# Designing a minibinder against a four-helix bundle

A tyrosine in a loop between two helices, with a phenylalanine just before it, is the landmark of this binding site. The target is a four-helix bundle protein, of which the sequence shown may be a single domain, and the binder is an 83-residue minibinder.

Target sequence: MEKIMKIKSYKDLNIWKRSIVVVKDIYKITKNFPKEEIYGLTSQLRKSAVSIPSNIAEGFARFYNKEYRKFLFISLGSCAELSTQIIIALRLGYLESKEADRLLNKIDEISKMTMSLIKRLNILSND

Starting binder: SRRNNKKLTEAEQIQQNREIKQLLVVADMVLSNPDLTDEDLLEQARYLVREFESENVKEDVADFFLKEVSDPEIKERIRRLLD

In silico complex, binder last:
Amino acid sequence: MEKIMKIKSYKDLNIWKRSIVVVKDIYKITKNFPKEEIYGLTSQLRKSAVSIPSNIAEGFARFYNKEYRKFLFISLGSCAELSTQIIIALRLGYLESKEADRLLNKIDEISKMTMSLIKRLNILSND
Amino acid sequence: SRRNNKKLTEAEQIQQNREIKQLLVVADMVLSNPDLTDEDLLEQARYLVREFESENVKEDVADFFLKEVSDPEIKERIRRLLD
């Protein structure tokens, strides 16, 4: 069985793969939010969730490592934003605590992995 | 002393940056997968050194995998990839 990873793209990064799963989870849970939130919290949660993998992908596509770091930090910001929005949804009674905790743990893990990747990029880069 | 002091053209710098990002993808996979053996790590390092063009990044590959491998014989085989 071949275990060698052949180099392809940002789609092979675990932070990207995991963030796509979070996007799917956010779309699922927000289907049941009150309809008055369609242009409010529902829209904000979905936008923040999509921003995470979008910025990972965009940073990977840039030529310069300074730009890559910049977009990875934007993804971290989106993780914090999404986490805050999930806590707000929980406090408004739109989510049960078990579901909110599950989502928050996934986002926290993505944040930690993204920070670890930034640190490794700093070690490997001279810019 | 791991970085080559040779000046790089813009094209060479772009290639080096691409290869650094590729190494980051592989490092992420390796660190996420506790089932990889030292033999698996050697084969991954061999593939990357053969695939990459940038000498600085080939050295970075060796440095990363030398930290992850415990078998001294396999460490020596990783060092020899740069020969």

All structures here are modelled, and every change in binding is calculated, not measured in a laboratory.

The binder's helix 1 runs from the aromatic loop, around target F63 and Y64, past target L121 and L124 to target N14. Its helix 2 meets the target's N-terminal segment. Each variant makes one replacement in the current lead, initially the starting binder, and is judged against that lead.

## Contacts from helices 1 and 2

What does Q44E, in the binder's helix 2, do to binding? Predicted affinity falls. The glutamine rests against target I4 and M5 and hydrogen-bonds to the M5 backbone, whereas the glutamate holds no lasting contact. The binder shifts, and although binder Q22 reaches target K8, binder M29 and D40 let go of the N-terminal segment. Glutamate has glutamine's shape but cannot donate a side-chain hydrogen bond, which may be why the anchor slips.

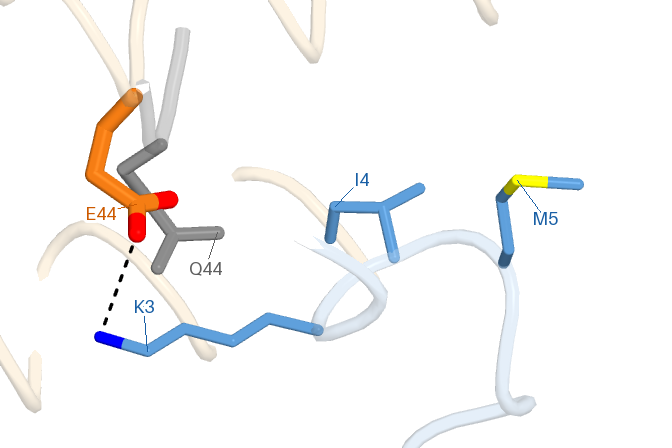
Q44E beside target K3, I4 and M5, with the old side chain in gray, the new one in orange and target residues in blue. Only one of the repeated predictions is pictured each time, with dashes for its possible hydrogen bonds; only those that persist from model to model count as bonds in the text.

How does I20F, in helix 1, compare with the starting binder? It lowers predicted affinity. The isoleucine touches target L124, and the larger ring extends to target L121 and N65 as well. Meanwhile binder N17 loses its hydrogen bond to N65, and binder K21 leaves target Y68. The ring seems to win its extra surface at its neighbours' expense.

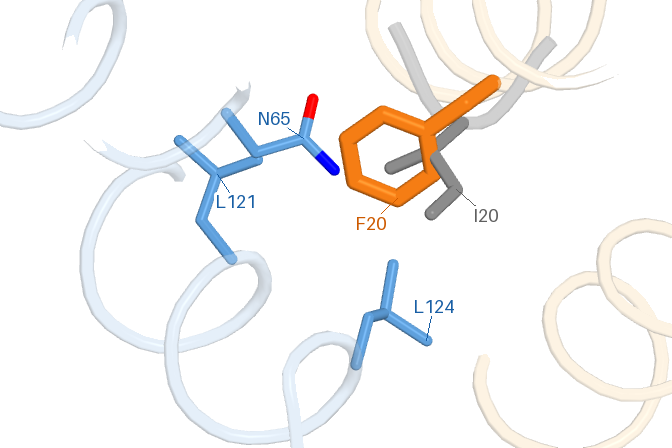
I20F with target N65, L121 and L124.

Back in helix 2, what follows from E43L? Predicted affinity rises, and this variant becomes the current lead. Both side chains lie against target I4, so the identity of the partner does not explain the gain. A plausible reason is that leucine offers isoleucine a wholly nonpolar surface, with no charged group to pull away from water.

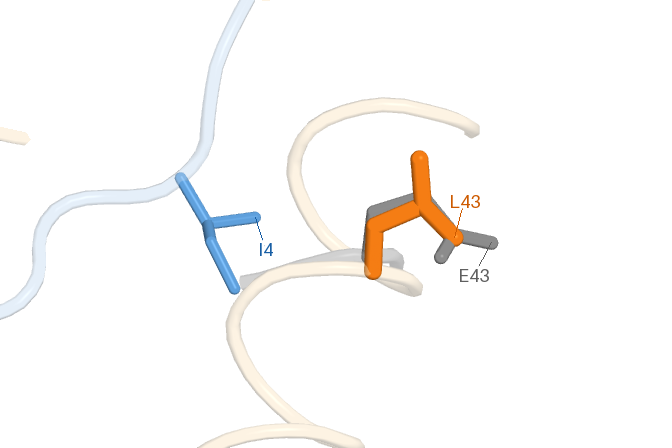
E43L next to target I4.

## The middle of helix 1 and the binder's flanks

Where does L24M, in helix 1, leave the design? Predicted affinity falls sharply. The leucine nestles against target R120, L121 and L124. Methionine keeps L121 but trades R120 and L124 for target Y68 and L117. It is also hydrophobic, so the loss probably comes from shape: the long, unbranched chain settles in a different part of the site.

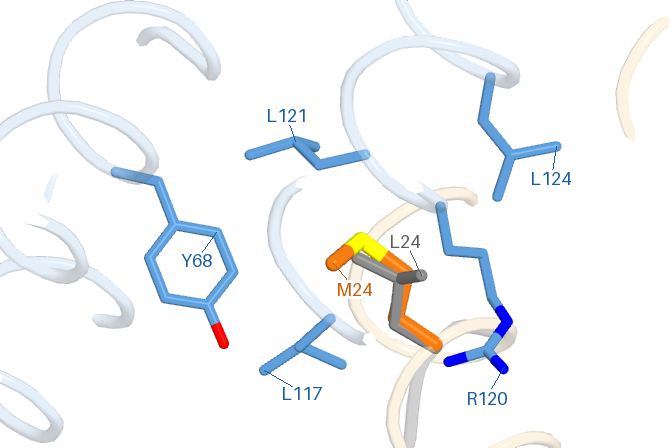
L24M among target Y68, L117, R120, L121 and L124.

Does N5H, in the binder's N-terminal loop, matter? Predicted affinity stays about level, and the replacement is not kept. The asparagine only grazes target N126, and the histidine finds no regular partner, so there is little to lose or gain.

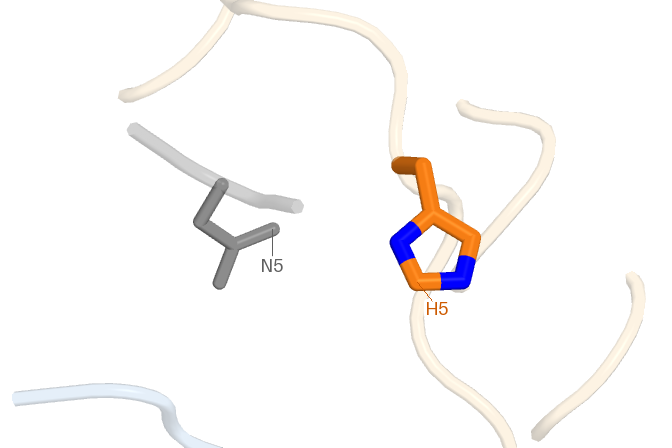
N5H, with the old binder laid onto the new pose and no target residue near enough to draw.

And D60S, in the binder's helix 3? Again predicted affinity hardly moves, so the current lead stands. The aspartate leans on target L124, which the shorter serine just brushes. A carboxylate against a leucine presumably contributes little in the first place.

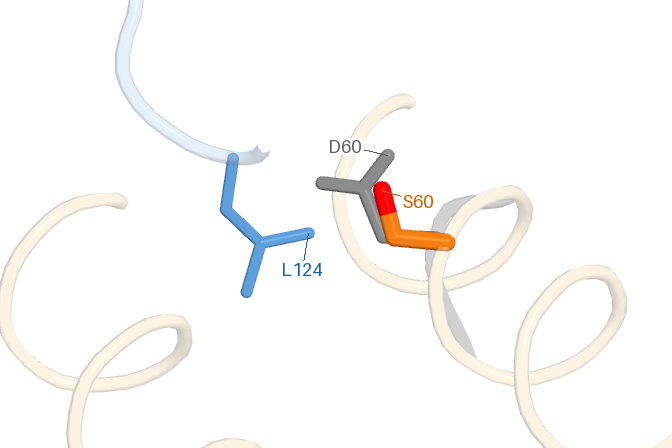
D60S near target L124.

What happens at position 24 with L24F? The result is a steep fall in predicted affinity. The ring keeps target L121 and reaches L13, I15, Y68, L72 and L117 on the target, while binder D28 gains a hydrogen bond to the backbone of target I15. Yet, like methionine, it abandons target R120 and L124. Together the two variants suggest that leucine's particular fit matters more than the breadth of hydrophobic contact.

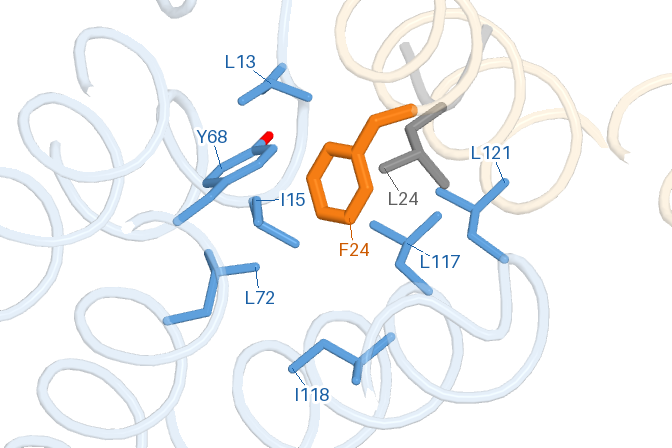
L24F with target L13, I15, Y68, L72, L117, I118 and L121.

One position along, what is the effect of V25L? Predicted affinity falls a long way. The valine sits against target D12, L13 and F60. With leucine, the complex cannot be modelled reliably, so its new contacts are unknown. The space may be too tight for a longer side chain, but that remains a guess.

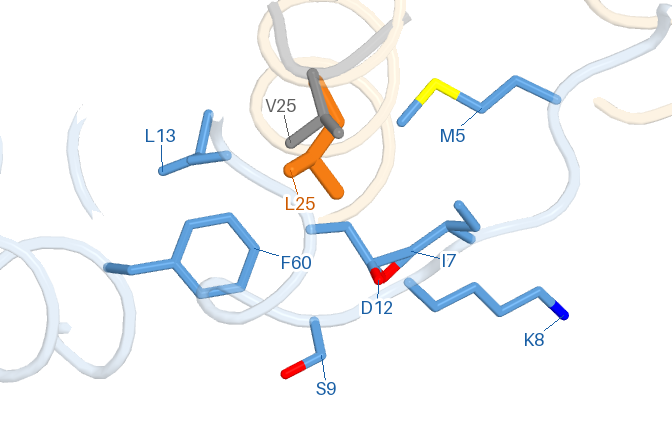
V25L and its surroundings, including target M5, K8, D12, L13 and F60.

## The aromatic loop and the target's N-terminal segment

How does the binder respond to N17D in helix 1? Its predicted affinity rises, and the current lead now carries E43L + N17D. The asparagine hydrogen-bonds to target N65 and to the backbone of target F63. The aspartate gives up the F63 bond, lies against target Y64 and N65, and bonds to the N65 backbone, while its own backbone also bonds to N65.

Nearby, binder I14 gains target Y64, and binder K21 exchanges a bond to the target F60 backbone for one to N65. Carboxylates are good acceptors for backbone NH groups, which may help seat this stretch of helix against the loop.

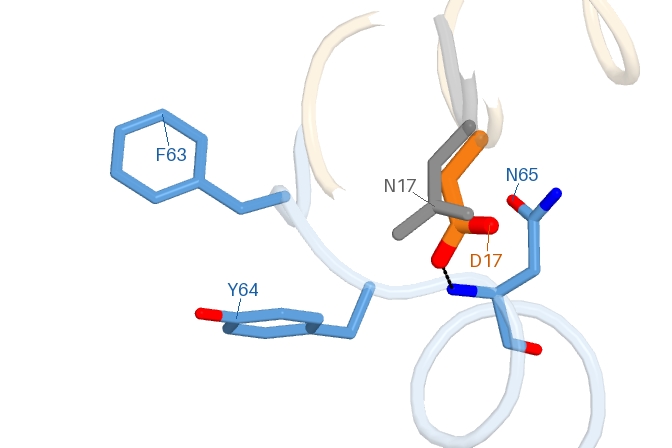
N17D beside target F63, Y64 and N65.

What does Q44E do on this new background? Predicted affinity falls, this time heavily. The glutamate still touches target I4 but loses both the packing and the backbone hydrogen bond with target M5. The binder moves again: its V26 and M29 part from target M5, and its L24 from target L124. The effects reach well beyond the replaced residue, as they might if it positions the whole interface.

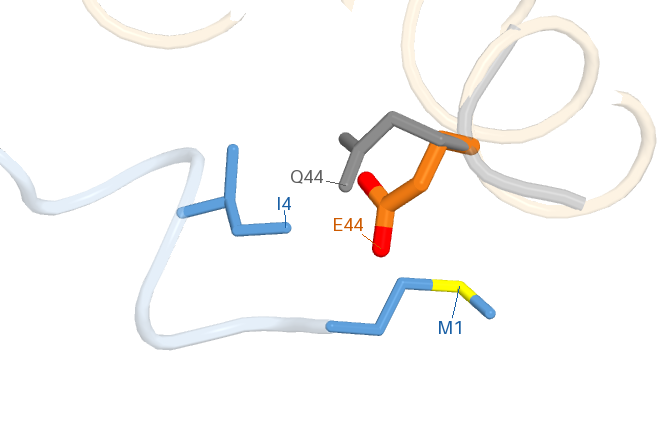
Q44E with target M1 and I4, the old binder being laid onto the new pose.

What comes of M29A in helix 1? There is no appreciable change in predicted affinity, and methionine stays in the current lead. Alanine still reaches target M5, although binder L36 loses touch with target K3. The far end of the methionine side chain appears dispensable.

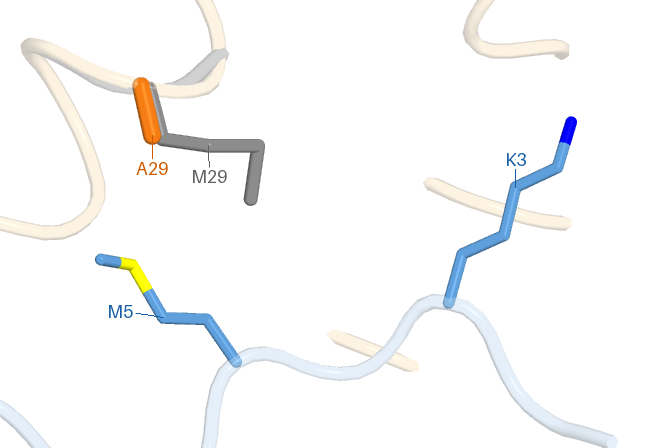
M29A near target K3 and M5.

How does Q44M fare? A large fall in predicted affinity follows. Methionine keeps target I4 but, like glutamate, loses glutamine's hold on target M5. The binder is displaced, with its V25 leaving target D12 and its M29 leaving M5. Since methionine is neutral, charge cannot be the shared problem. The likelier cause is that neither substitute can donate a side-chain hydrogen bond to the M5 backbone.

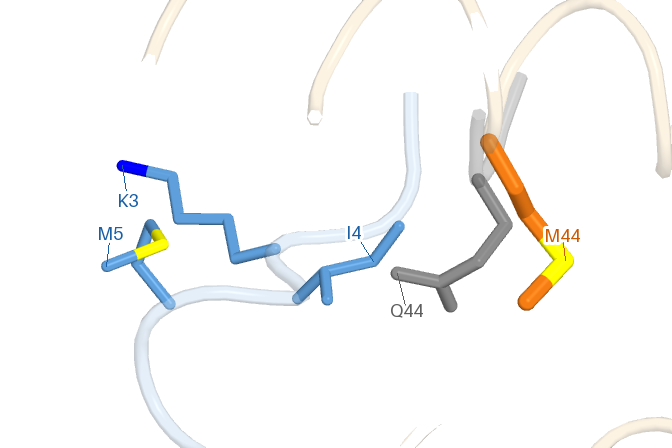
Q44M alongside target K3, I4 and M5.

## Along helix 1

What is the outcome of A27E? Predicted affinity rises, making E43L + N17D + A27E the current lead. Alanine has no consistent target contact, but glutamate is long enough to lie along target R120 and form a salt bridge with it. Another salt bridge appears between binder E51 and target K8. Pairing an acid with the arginine is the most direct explanation, though the distant bridge may contribute.

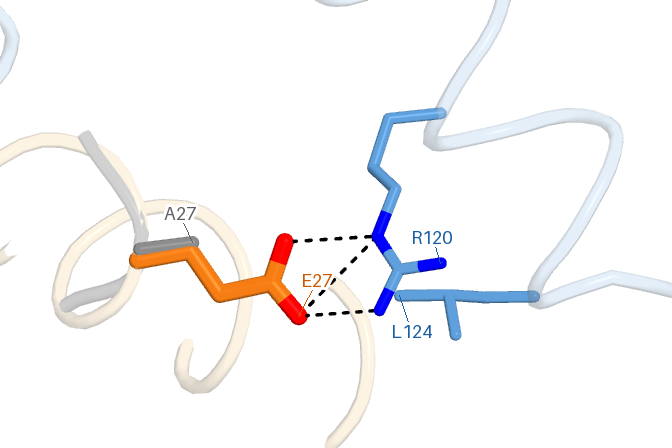
A27E with target R120 and L124.

What about Q22P? It brings predicted affinity far down. The glutamine contacts target K8, whereas proline meets target I7. Farther away, binder E10 and I14 both lose target Y64, and binder R3 loses its hydrogen bond to the backbone of target L124. Proline lacks the backbone NH that a helix needs, so it probably distorts helix 1 and disturbs the contacts upstream.

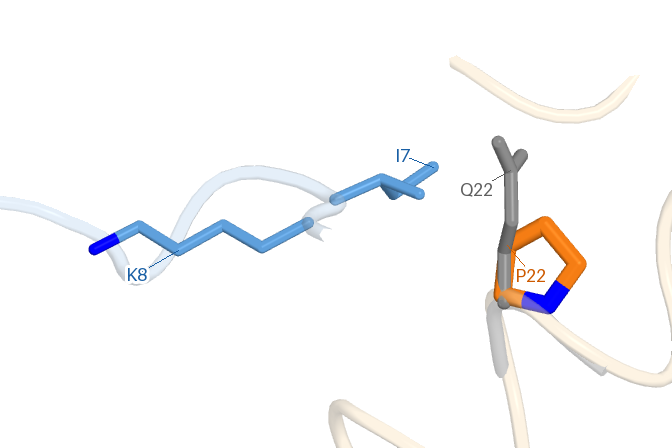
Q22P next to target I7 and K8.

How does L23K affect binding? Here predicted affinity falls steeply. The leucine only skims target L124, but the lysine puts a positive charge close to target R120. Binder Q22 and V26 also leave target K8, and binder V25 leaves target M5. Repulsion is the likely cause, in keeping with the gain from an acid beside the same arginine. Even a position with little contact can restrict the choice of charge.

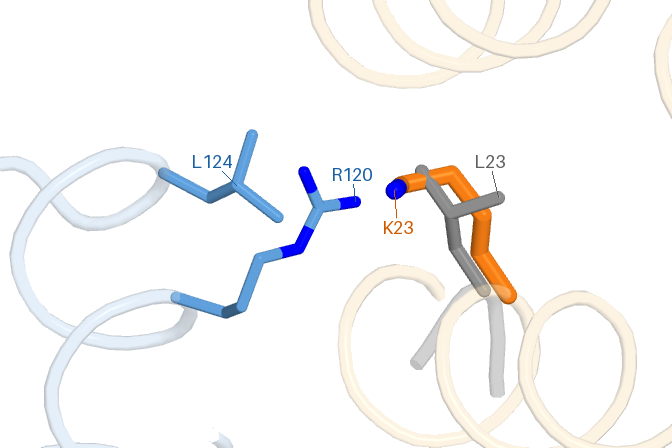
L23K near target R120 and L124.

What results from D28N? Predicted affinity falls, and the current lead is unchanged. Both residues rest against target L13 and N14 and hydrogen-bond to the N14 backbone, but only aspartate also bonds to the N14 side chain. Binder R3 loses its bond to target L124 too. The carboxylate, with both oxygens able to accept hydrogen bonds, seems the better match for N14.

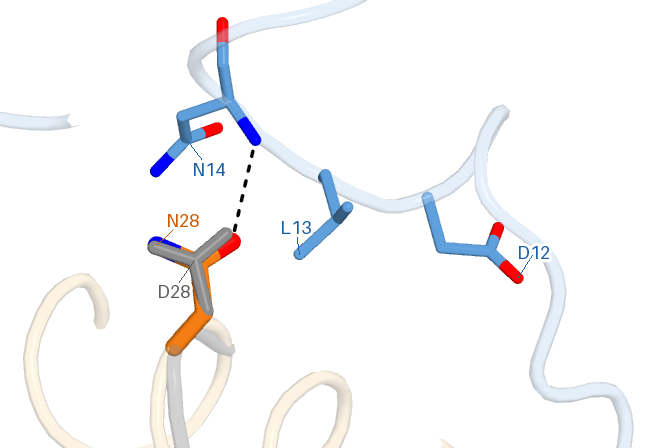
D28N with target D12, L13 and N14.

## The whole interface

The best design overall is N17D + A27E + E43L. Its predicted affinity is far above that of the starting binder, and its interface is modelled with confidence.

Final binder: SRRNNKKLTEAEQIQQDREIKQLLVVEDMVLSNPDLTDEDLLLQARYLVREFESENVKEDVADFFLKEVSDPEIKERIRRLLD

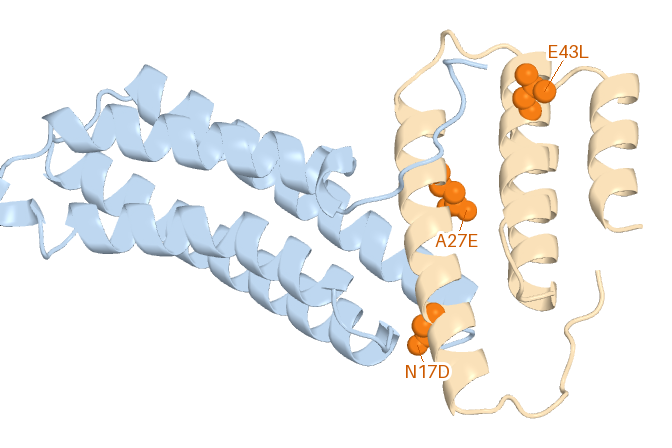
The final complex, with the target in pale blue, the binder in pale orange and the side chains that differ from the start as orange spheres.

At the centre of helix 1, the predictions favor compact, branched hydrophobic residues: binder L24 against target L117, R120, L121 and L124, V25 against target L13 and F60, and I20 beside target L124. The bulkier or longer alternatives tried there lower predicted affinity, even when they touch more of the target.

Around that core they favor acids with specific partners: binder D17 for target N65, E27 for target R120 and D28 for target N14. In helix 2 they favor nonpolar L43 against target I4 and the amide of Q44 at the backbone of target M5. Binder positions 5, 29 and 60 tolerate the replacements tried.

The changes to avoid, by these predictions, are enlarging the core side chains, removing the hydrogen-bond donor at binder position 44, neutralizing binder D28, placing proline in the middle of helix 1 and bringing a positive charge near target R120.